Scientist: The target is an isochorismatase-like domain-containing protein from Bacillus.

Target sequence: MKQTLLVIDAQQALIDGSHGESSPVFNKEQLIRNINLVIGKAREKDIPAVFVRDLDIAGGEGEGFQVHNGIEVPEDAVTFNKTATNSFHGTGLLEHLRSQEIEHLVIMGCATQYALTLRSGRPQSADLMSL

Starting nanobody, numbered sequentially along the chain: QVQLVESGGGSVQPGGSLRLSCVVSGYTSDIAVTGWFRQVPGKGLEWVSGIIRIIGLPYYADSVKGRFTISQDNAKNTVYLQMNSLKPEDTAMYYCAAGRGSIEDPDAMDYWGKGTQVTVSS

Here is the predicted structure of the unmutated complex.
């Protein structure tokens, strides 16, 4: 089964809450551990990881813009940047995901987590959300 | 409470176009996919198209690929199905649906609209 892990907006300024008082992260240490656990399982199964950063975070530069330093980003991970909080168009992300012919997609971020089946009727291997 | 309301159905000649709309009210954060199913009388539901809400990634059944386009306008909580090059076999009741985990499986859909009729005939 072809799977991909997508990690959205797991950036320093959002997770640490320094980007204003409306941070969506309730327990940042648990969030970071959970993301790293899923990344670790993805690595064990040769499941690629894709990261997306929001250029509106920390002005699109500096330490606050980077993926949180507690997250164990794989060396071969693919990273895309987006310019609007509600748009992934024009980033290259959608073209990349479409080219992979993905059957199962796990999406993680500061406030959201989905496990999606994109092709029904196929047997599933153990997925990334099975801890 | 989540409600899905379809509109835009009607009658059109072969080769024509229609645009279906699905307005989602009462949205919750656990809606991950929105899509369209259709049913011809005497047959089961057929998946037509779906979209992953958070990233806008569209998917299509082979029978409509290249002719239909799904899109969304999150500011209006609306999902669209642009149907071009319509054929008599596209005649069906079209239902908007939304769910958490599977894009093609009707049993994985938690919310359904009442449907809008599309009729393609000369």
């Amino acid at each position: 089964m072809k799977q991909t892990l997508l990690v959205i907006d797991a950036q320093q300024a959002l997770i640490d809450g320094s980007h204003g008082e409306s941070s969506p992260v309730f327990n940042k240490e648990q969030l970071i551990r959970n993301i790293n656990l899923v990344i670790g399982k993805a690595r064990e199964k040769d499941i690629p990881a894709v990261f997306v950063r929001d250029l509106d975070i920390a002005g699109g530069e500096g330490e606050g813009f980077q993926v949180h330093n507690g997250i164990e980003v794989p060396e071969d991970a693919v990273t895309f940047n987006k310019t609007a909080t509600n748009s992934f168009h024009g980033t290259g992300l959608l073209e990349h995901l479409r080219s992979q012919e993905i059957e199962h997609l796990v999406i993680m971020g500061c406030a959201t987590q989905y496990a999606l089946t994109l092709r029904s009727g196929r047997p599933q291997s153990a997925d990334l959300m099975s801890l | 409470q989540v409600q899905l309301v379809e509109s835009g159905g009607g009658s059109v000649q072969p080769g024509g176009s229609l645009r279906l709309s699905c307005v989602v009210s009462g949205y919750t954060s656990d809606i991950a996919v929105t899509g369209w199913f259709r049913q011809v009388p005497g047959k089961g539901l057929e998946w037509v198209s779906g979209i992953i809400r958070i990233i806008g990634l569209p998917y299509y059944a082979d029978s409509v690929k290249g002719r239909f386009t799904i899109s969304q306008d999150n500011a209006k909580n609306t999902v669209y199905l642009q149907m071009n090059s319509l054929k008599p076999e596209d005649t069906a009741m079209y239902y908007c649906a939304a769910g958490r985990g599977s894009i093609e499986d009707p049993d994985a859909m938690d919310y359904w609209g009442k449907g809008t009729q599309v009729t393609v005939s000369s």

Every structure and binding effect here is a computed prediction, not a measurement.

What do L57A and I103L do to the binder?

Colleague: That design is predicted to bind worse. Leu57 in CDR2 rests against the target's helical Leu94 and Leu97, while Ile103 in CDR3 touches target Leu118 and forms a backbone hydrogen bond with Thr117. The mutant has no reliable pose. Alanine may leave a hydrophobic gap, but either mutation could be responsible.

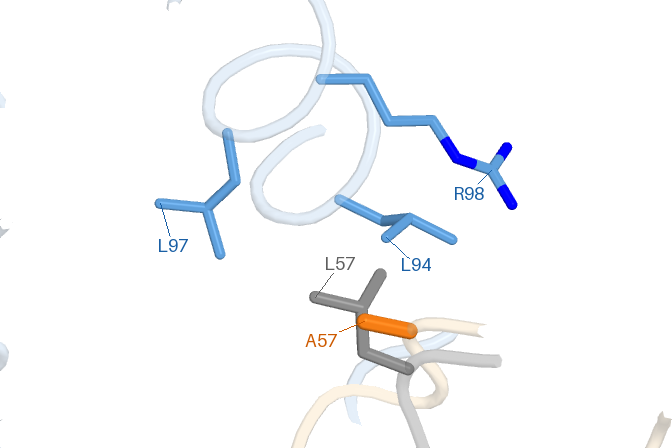
L57A beside target Leu94, Leu97 and Arg98, with the old side chain gray, the new one orange and target residues blue. Each close-up shows one of several predicted models, with close polar atoms joined by dashes; some don't hold up in repeat predictions, and the text doesn't count them.

Scientist: How about A32W with P58L?

Colleague: The calculation disfavors them. Ala32 in CDR1 lies against target Tyr114, and Pro58 in CDR2 against target Arg98. Tryptophan might be too bulky, but the mutant's placement is uncertain and the two effects are inseparable.

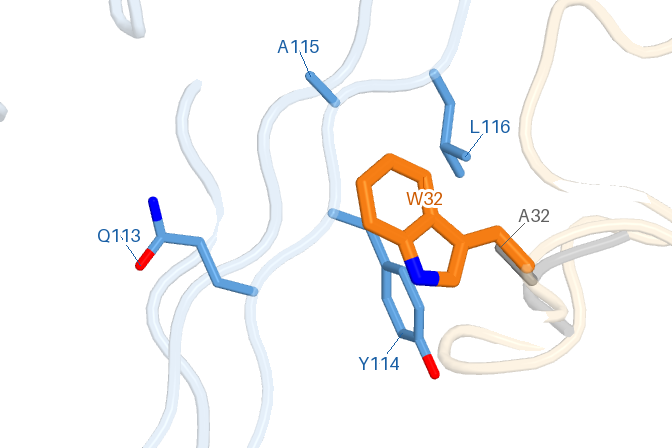
A32W overlaid on the template's pose, near target Tyr114 and Leu116.

Scientist: And I103L alone?

Colleague: It is predicted to bind more weakly, with no dependable pose. Leucine is as hydrophobic as isoleucine but branches differently, so in this template the fit against target Leu118 may be sensitive to shape.

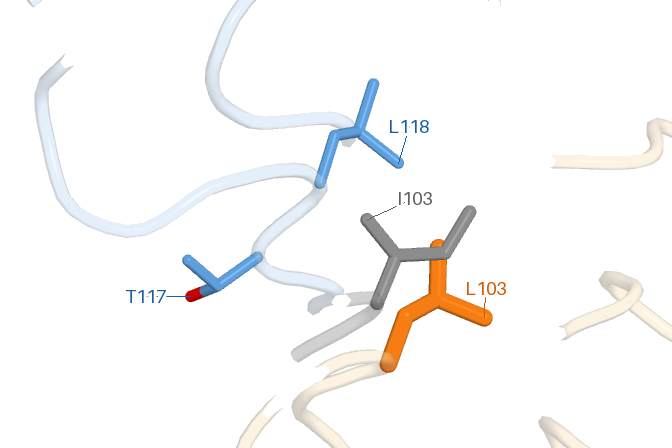
I103L with target Thr117 and Leu118.

Scientist: What happens with G101Y in CDR3?

Colleague: This design is predicted to bind better and becomes the template. Tyrosine keeps glycine's backbone hydrogen bond to target Thr117, so the contacts don't explain the gain. Replacing flexible glycine may steady the loop.

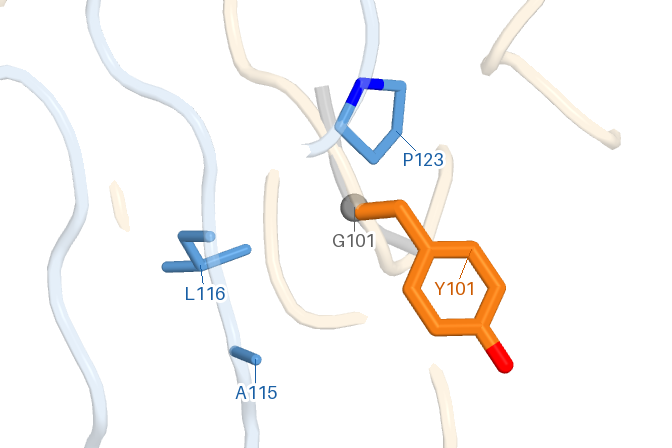
G101Y near target Ala115, Leu116 and Pro123.

Scientist: What about V33W in CDR1?

Colleague: It is strongly disfavored. Val33 nestles against target Leu116, and with tryptophan the binder finds no convincing placement. The large ring probably overfills that space.

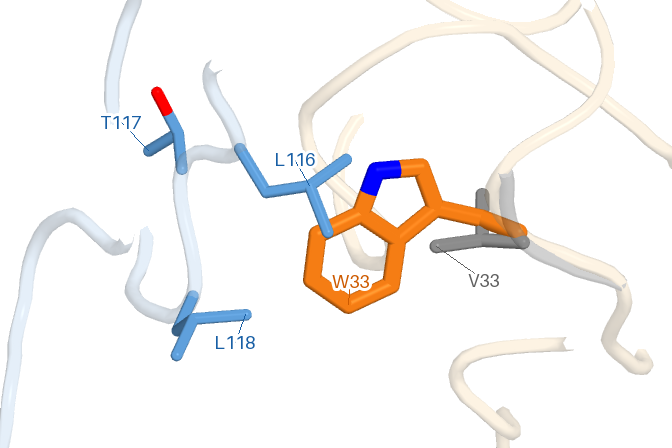
V33W overlaid on the template's pose, near target Leu116, Thr117 and Leu118.

Scientist: Suppose we combine P58I and E104K.

Colleague: The pair is predicted to bind more tightly, and both carry forward. Pro58 only grazes target Arg98, and isoleucine makes no consistent contact. In CDR3, Glu104 touches target Arg119 and hydrogen-bonds to Ser120, whereas lysine keeps only the Arg119 contact. However, binder Asp105 gains a hydrogen bond to the target's Gly121 backbone, and binder Asp107's backbone gains one to Arg122. The benefit may come from the loop resettling, though neither mutation can be credited alone.

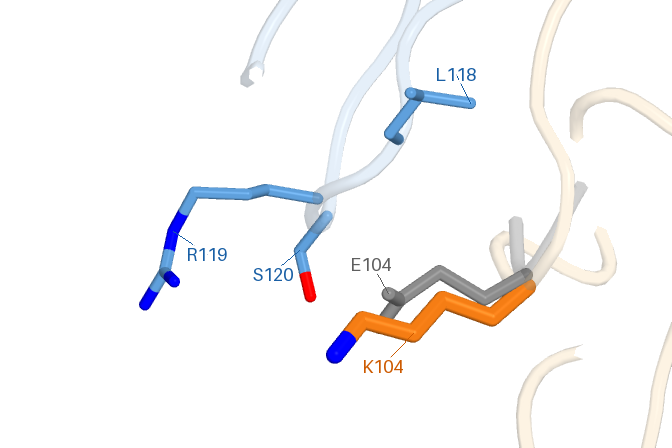
E104K with target Leu118, Arg119 and Ser120.

Scientist: How do A32G and S102A fare?

Colleague: Predicted binding is much worse, without a trustworthy pose. In the template, Ala32 touches target Tyr114 and Leu116, while Ser102 in CDR3 brushes target Thr117, Arg119 and Gly121. Losing either alanine's methyl or serine's hydroxyl could matter.

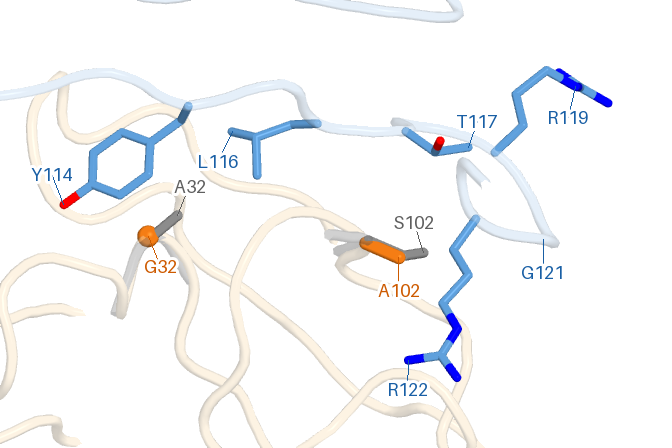
A32G and S102A overlaid on the template's pose, near target Tyr114, Leu116, Thr117 and Arg119.

Scientist: What does I103T do?

Colleague: The calculation strongly disfavors it and yields no clear binding arrangement. Threonine branches like isoleucine but is smaller and polar, so it probably covers target Leu118 poorly, which could unsettle the backbone bond to Thr117.

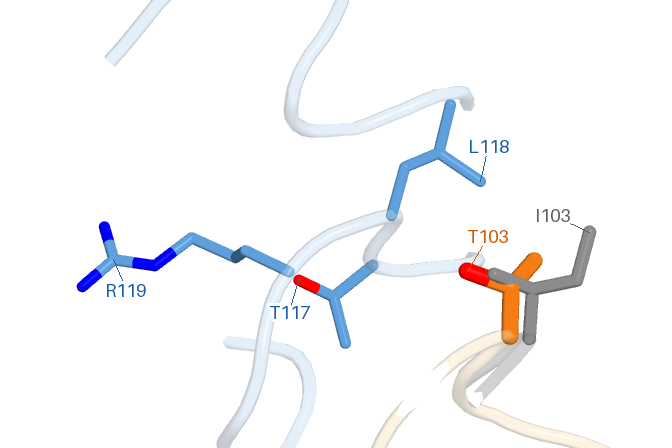
I103T with target Thr117, Leu118 and Arg119.

Scientist: And Y101F together with I103N?

Colleague: That design is predicted to bind far more weakly, and its position is unresolved. Both original residues bond to target Thr117 through their backbones, with Tyr101 now also touching Pro123. Polar asparagine beside target Leu118 would echo the threonine result, but tyrosine's lost hydroxyl may also count.

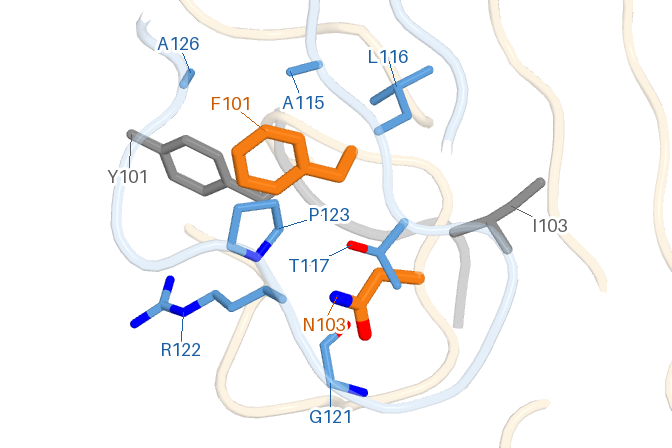
Y101F and I103N overlaid on the template's pose, near target Leu116, Thr117 and Pro123.

Scientist: What comes of D105E in CDR3?

Colleague: It is favored and joins the template. Glutamate keeps the hydrogen bond to the target's Gly121 backbone and also lies against Ser120 and Gly121, so its extra methylene seems to give useful reach. Binder Ser102 gains a hydrogen bond to the Thr117 backbone, while binder Asp107 loses its bond to Arg122.

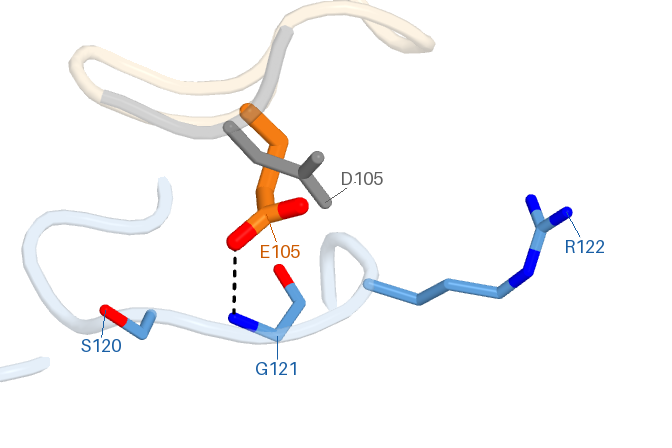
D105E with target Ser120, Gly121 and Arg122.

Scientist: What if I103L is paired with A108M?

Colleague: Together they are predicted to bind better, and the template takes both. Leu103 preserves the bond to target Thr117 and the contact with Leu118. Met108 in CDR3 touches target Pro123, as alanine does, perhaps covering it more fully. Binder Ala32 loses its Leu116 contact, and Ser102 its Thr117 bond. Leucine alone is disfavored in the starting design, so methionine or the intervening mutations may account for the difference.

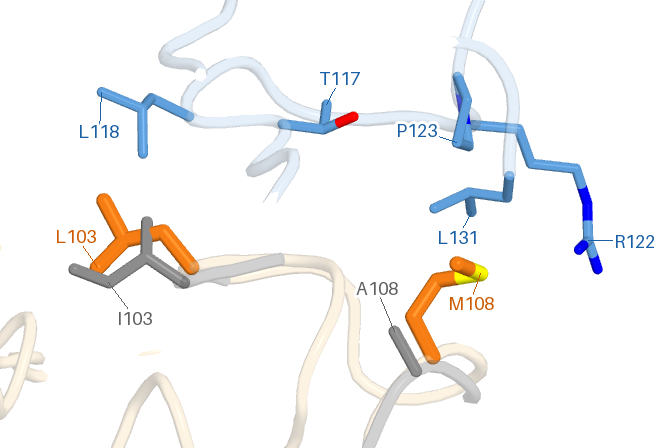
I103L and A108M with target Thr117, Leu118 and Pro123.

Scientist: How about I54V and D107E?

Colleague: This design is predicted to bind worse. In CDR2, Ile54 touches target Thr112, while the shorter valine meets target Ile107 and Tyr114 instead. Binder Asp107 in CDR3 skims target Arg122, and glutamate holds no lasting contact. Binder Ala32 regains target Leu116, but these shifts don't reveal which mutation costs more.

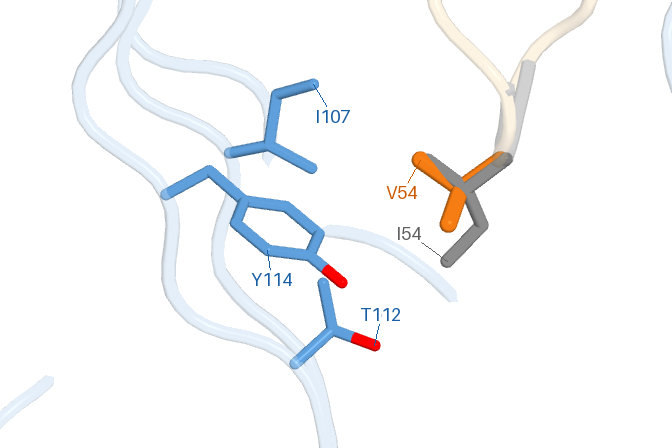
I54V with target Ile107, Thr112 and Tyr114.

Scientist: Does S29L in CDR1 change anything?

Colleague: Predicted binding is about the same, so the template keeps serine. Both residues hydrogen-bond to target Tyr114 through their backbone, which may be why the side chain matters little. Elsewhere, binder Lys104 loses contact with target Arg119.

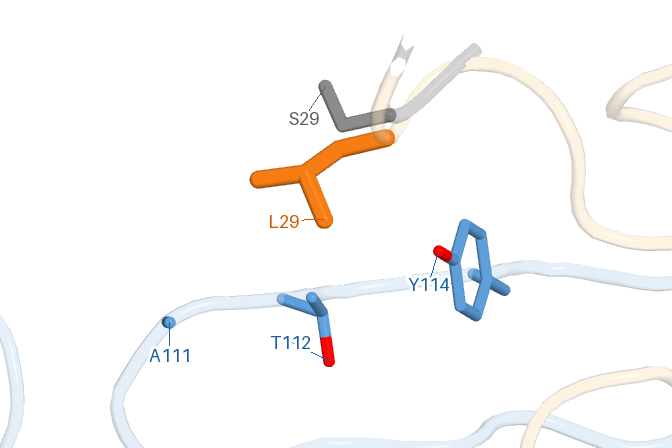
S29L with target Ala111, Thr112 and Tyr114.

Scientist: What about L103Y with K104L?

Colleague: They are heavily disfavored, and no credible pose emerges. In the template, Leu103 sits against target Leu118 and Lys104 against Arg119. Tyrosine may crowd the first site, or leucine may suit the polar second site poorly.

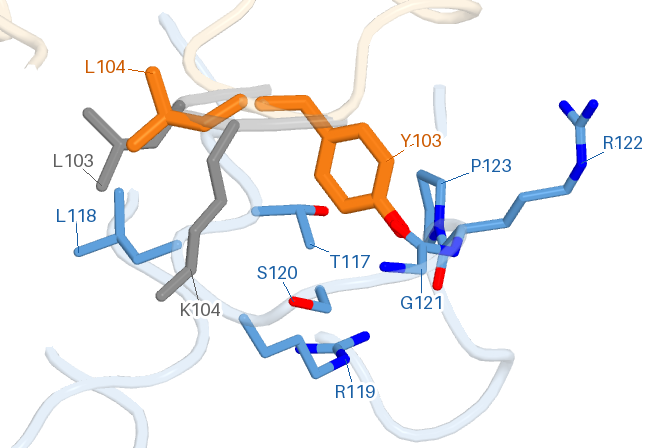
L103Y and K104L overlaid on the template's pose, near target Thr117, Leu118 and Arg119.

Scientist: And I58E with K104Y?

Colleague: The design is predicted to bind much more weakly. Glu58 turns a glancing contact with target Arg98 into a salt bridge. Tyr104 spreads from target Arg119 across Thr117 to Ser120, hydrogen-bonding to the backbones of Arg119 and Ser120, and binder Ile55 gains target Leu94. But binder Arg100 loses its bond to the target's Gln113 backbone, and Glu105 loses its hold on Gly121. The new contacts may come at the expense of more valuable ones.

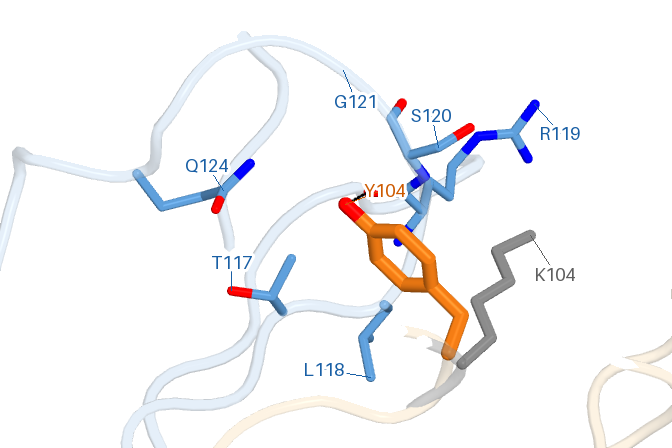
K104Y with target Thr117, Leu118, Arg119 and Ser120.

Scientist: What does Y101G do in this template?

Colleague: Predicted binding becomes far worse, with no reliable pose. Here Tyr101 leans on target Leu131 besides bonding to Thr117. Glycine removes that packing and probably loosens the loop, consistent with the earlier gain from G101Y.

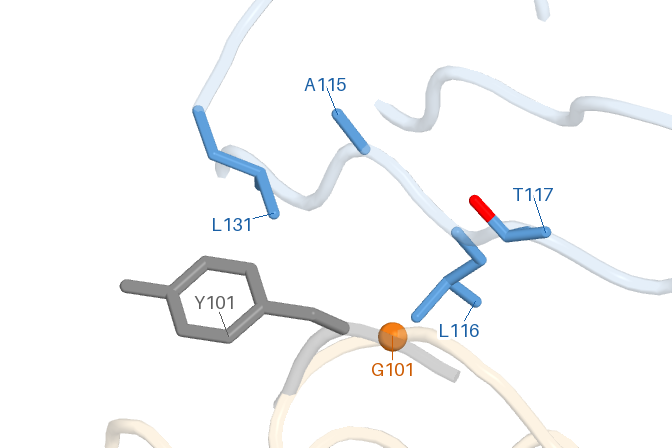
Y101G overlaid on the template's pose, near target Leu116, Thr117 and Leu131.

Scientist: Which design comes out best overall?

Colleague: The one carrying P58I, G101Y, I103L, E104K, D105E and A108M. It is predicted to bind far better than the start, with a confidently modelled interface.

Its sequence is: QVQLVESGGGSVQPGGSLRLSCVVSGYTSDIAVTGWFRQVPGKGLEWVSGIIRIIGLIYYADSVKGRFTISQDNAKNTVYLQMNSLKPEDTAMYYCAAGRYSLKEPDMMDYWGKGTQVTVSS

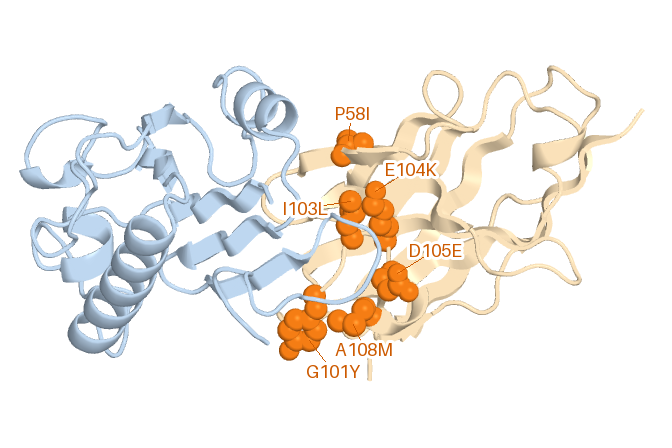
The final complex, with the target pale blue, the binder pale orange and side chains that differ from the start as orange spheres.

Scientist: So what does this target want from a binder?

Colleague: The predictions favor a CDR3 anchored to target Thr117 by the backbones of binder residues 101 and 103. They prefer tyrosine over glycine at 101, and an aliphatic side chain at 103 against target Leu118: isoleucine or, in the final setting, leucine. Glutamate at 105 reaches target Gly121, while Lys104 and Met108, each favored only within a pair, meet target Arg119 and Pro123.

In CDR1, compact Ala32 and Val33 suit target Tyr114 and Leu116, and position 29 accepts serine or leucine. CDR2 supplies hydrophobic contacts, with Ile54 on target Thr112, Ile55 on Leu6 and Phe88, and Leu57 on Leu94 and Leu97, though none is tested alone.

The calculations argue against tryptophan at 33, glycine at 101 and threonine at 103. Less certainly, because the mutations come in pairs, they discourage resizing 32, shortening 54 or 57, asparagine or tyrosine at 103, and leucine or tyrosine at 104. Added contacts, even a salt bridge, seem a poor trade if they cost CDR3 its hydrogen bonds to the target's backbone.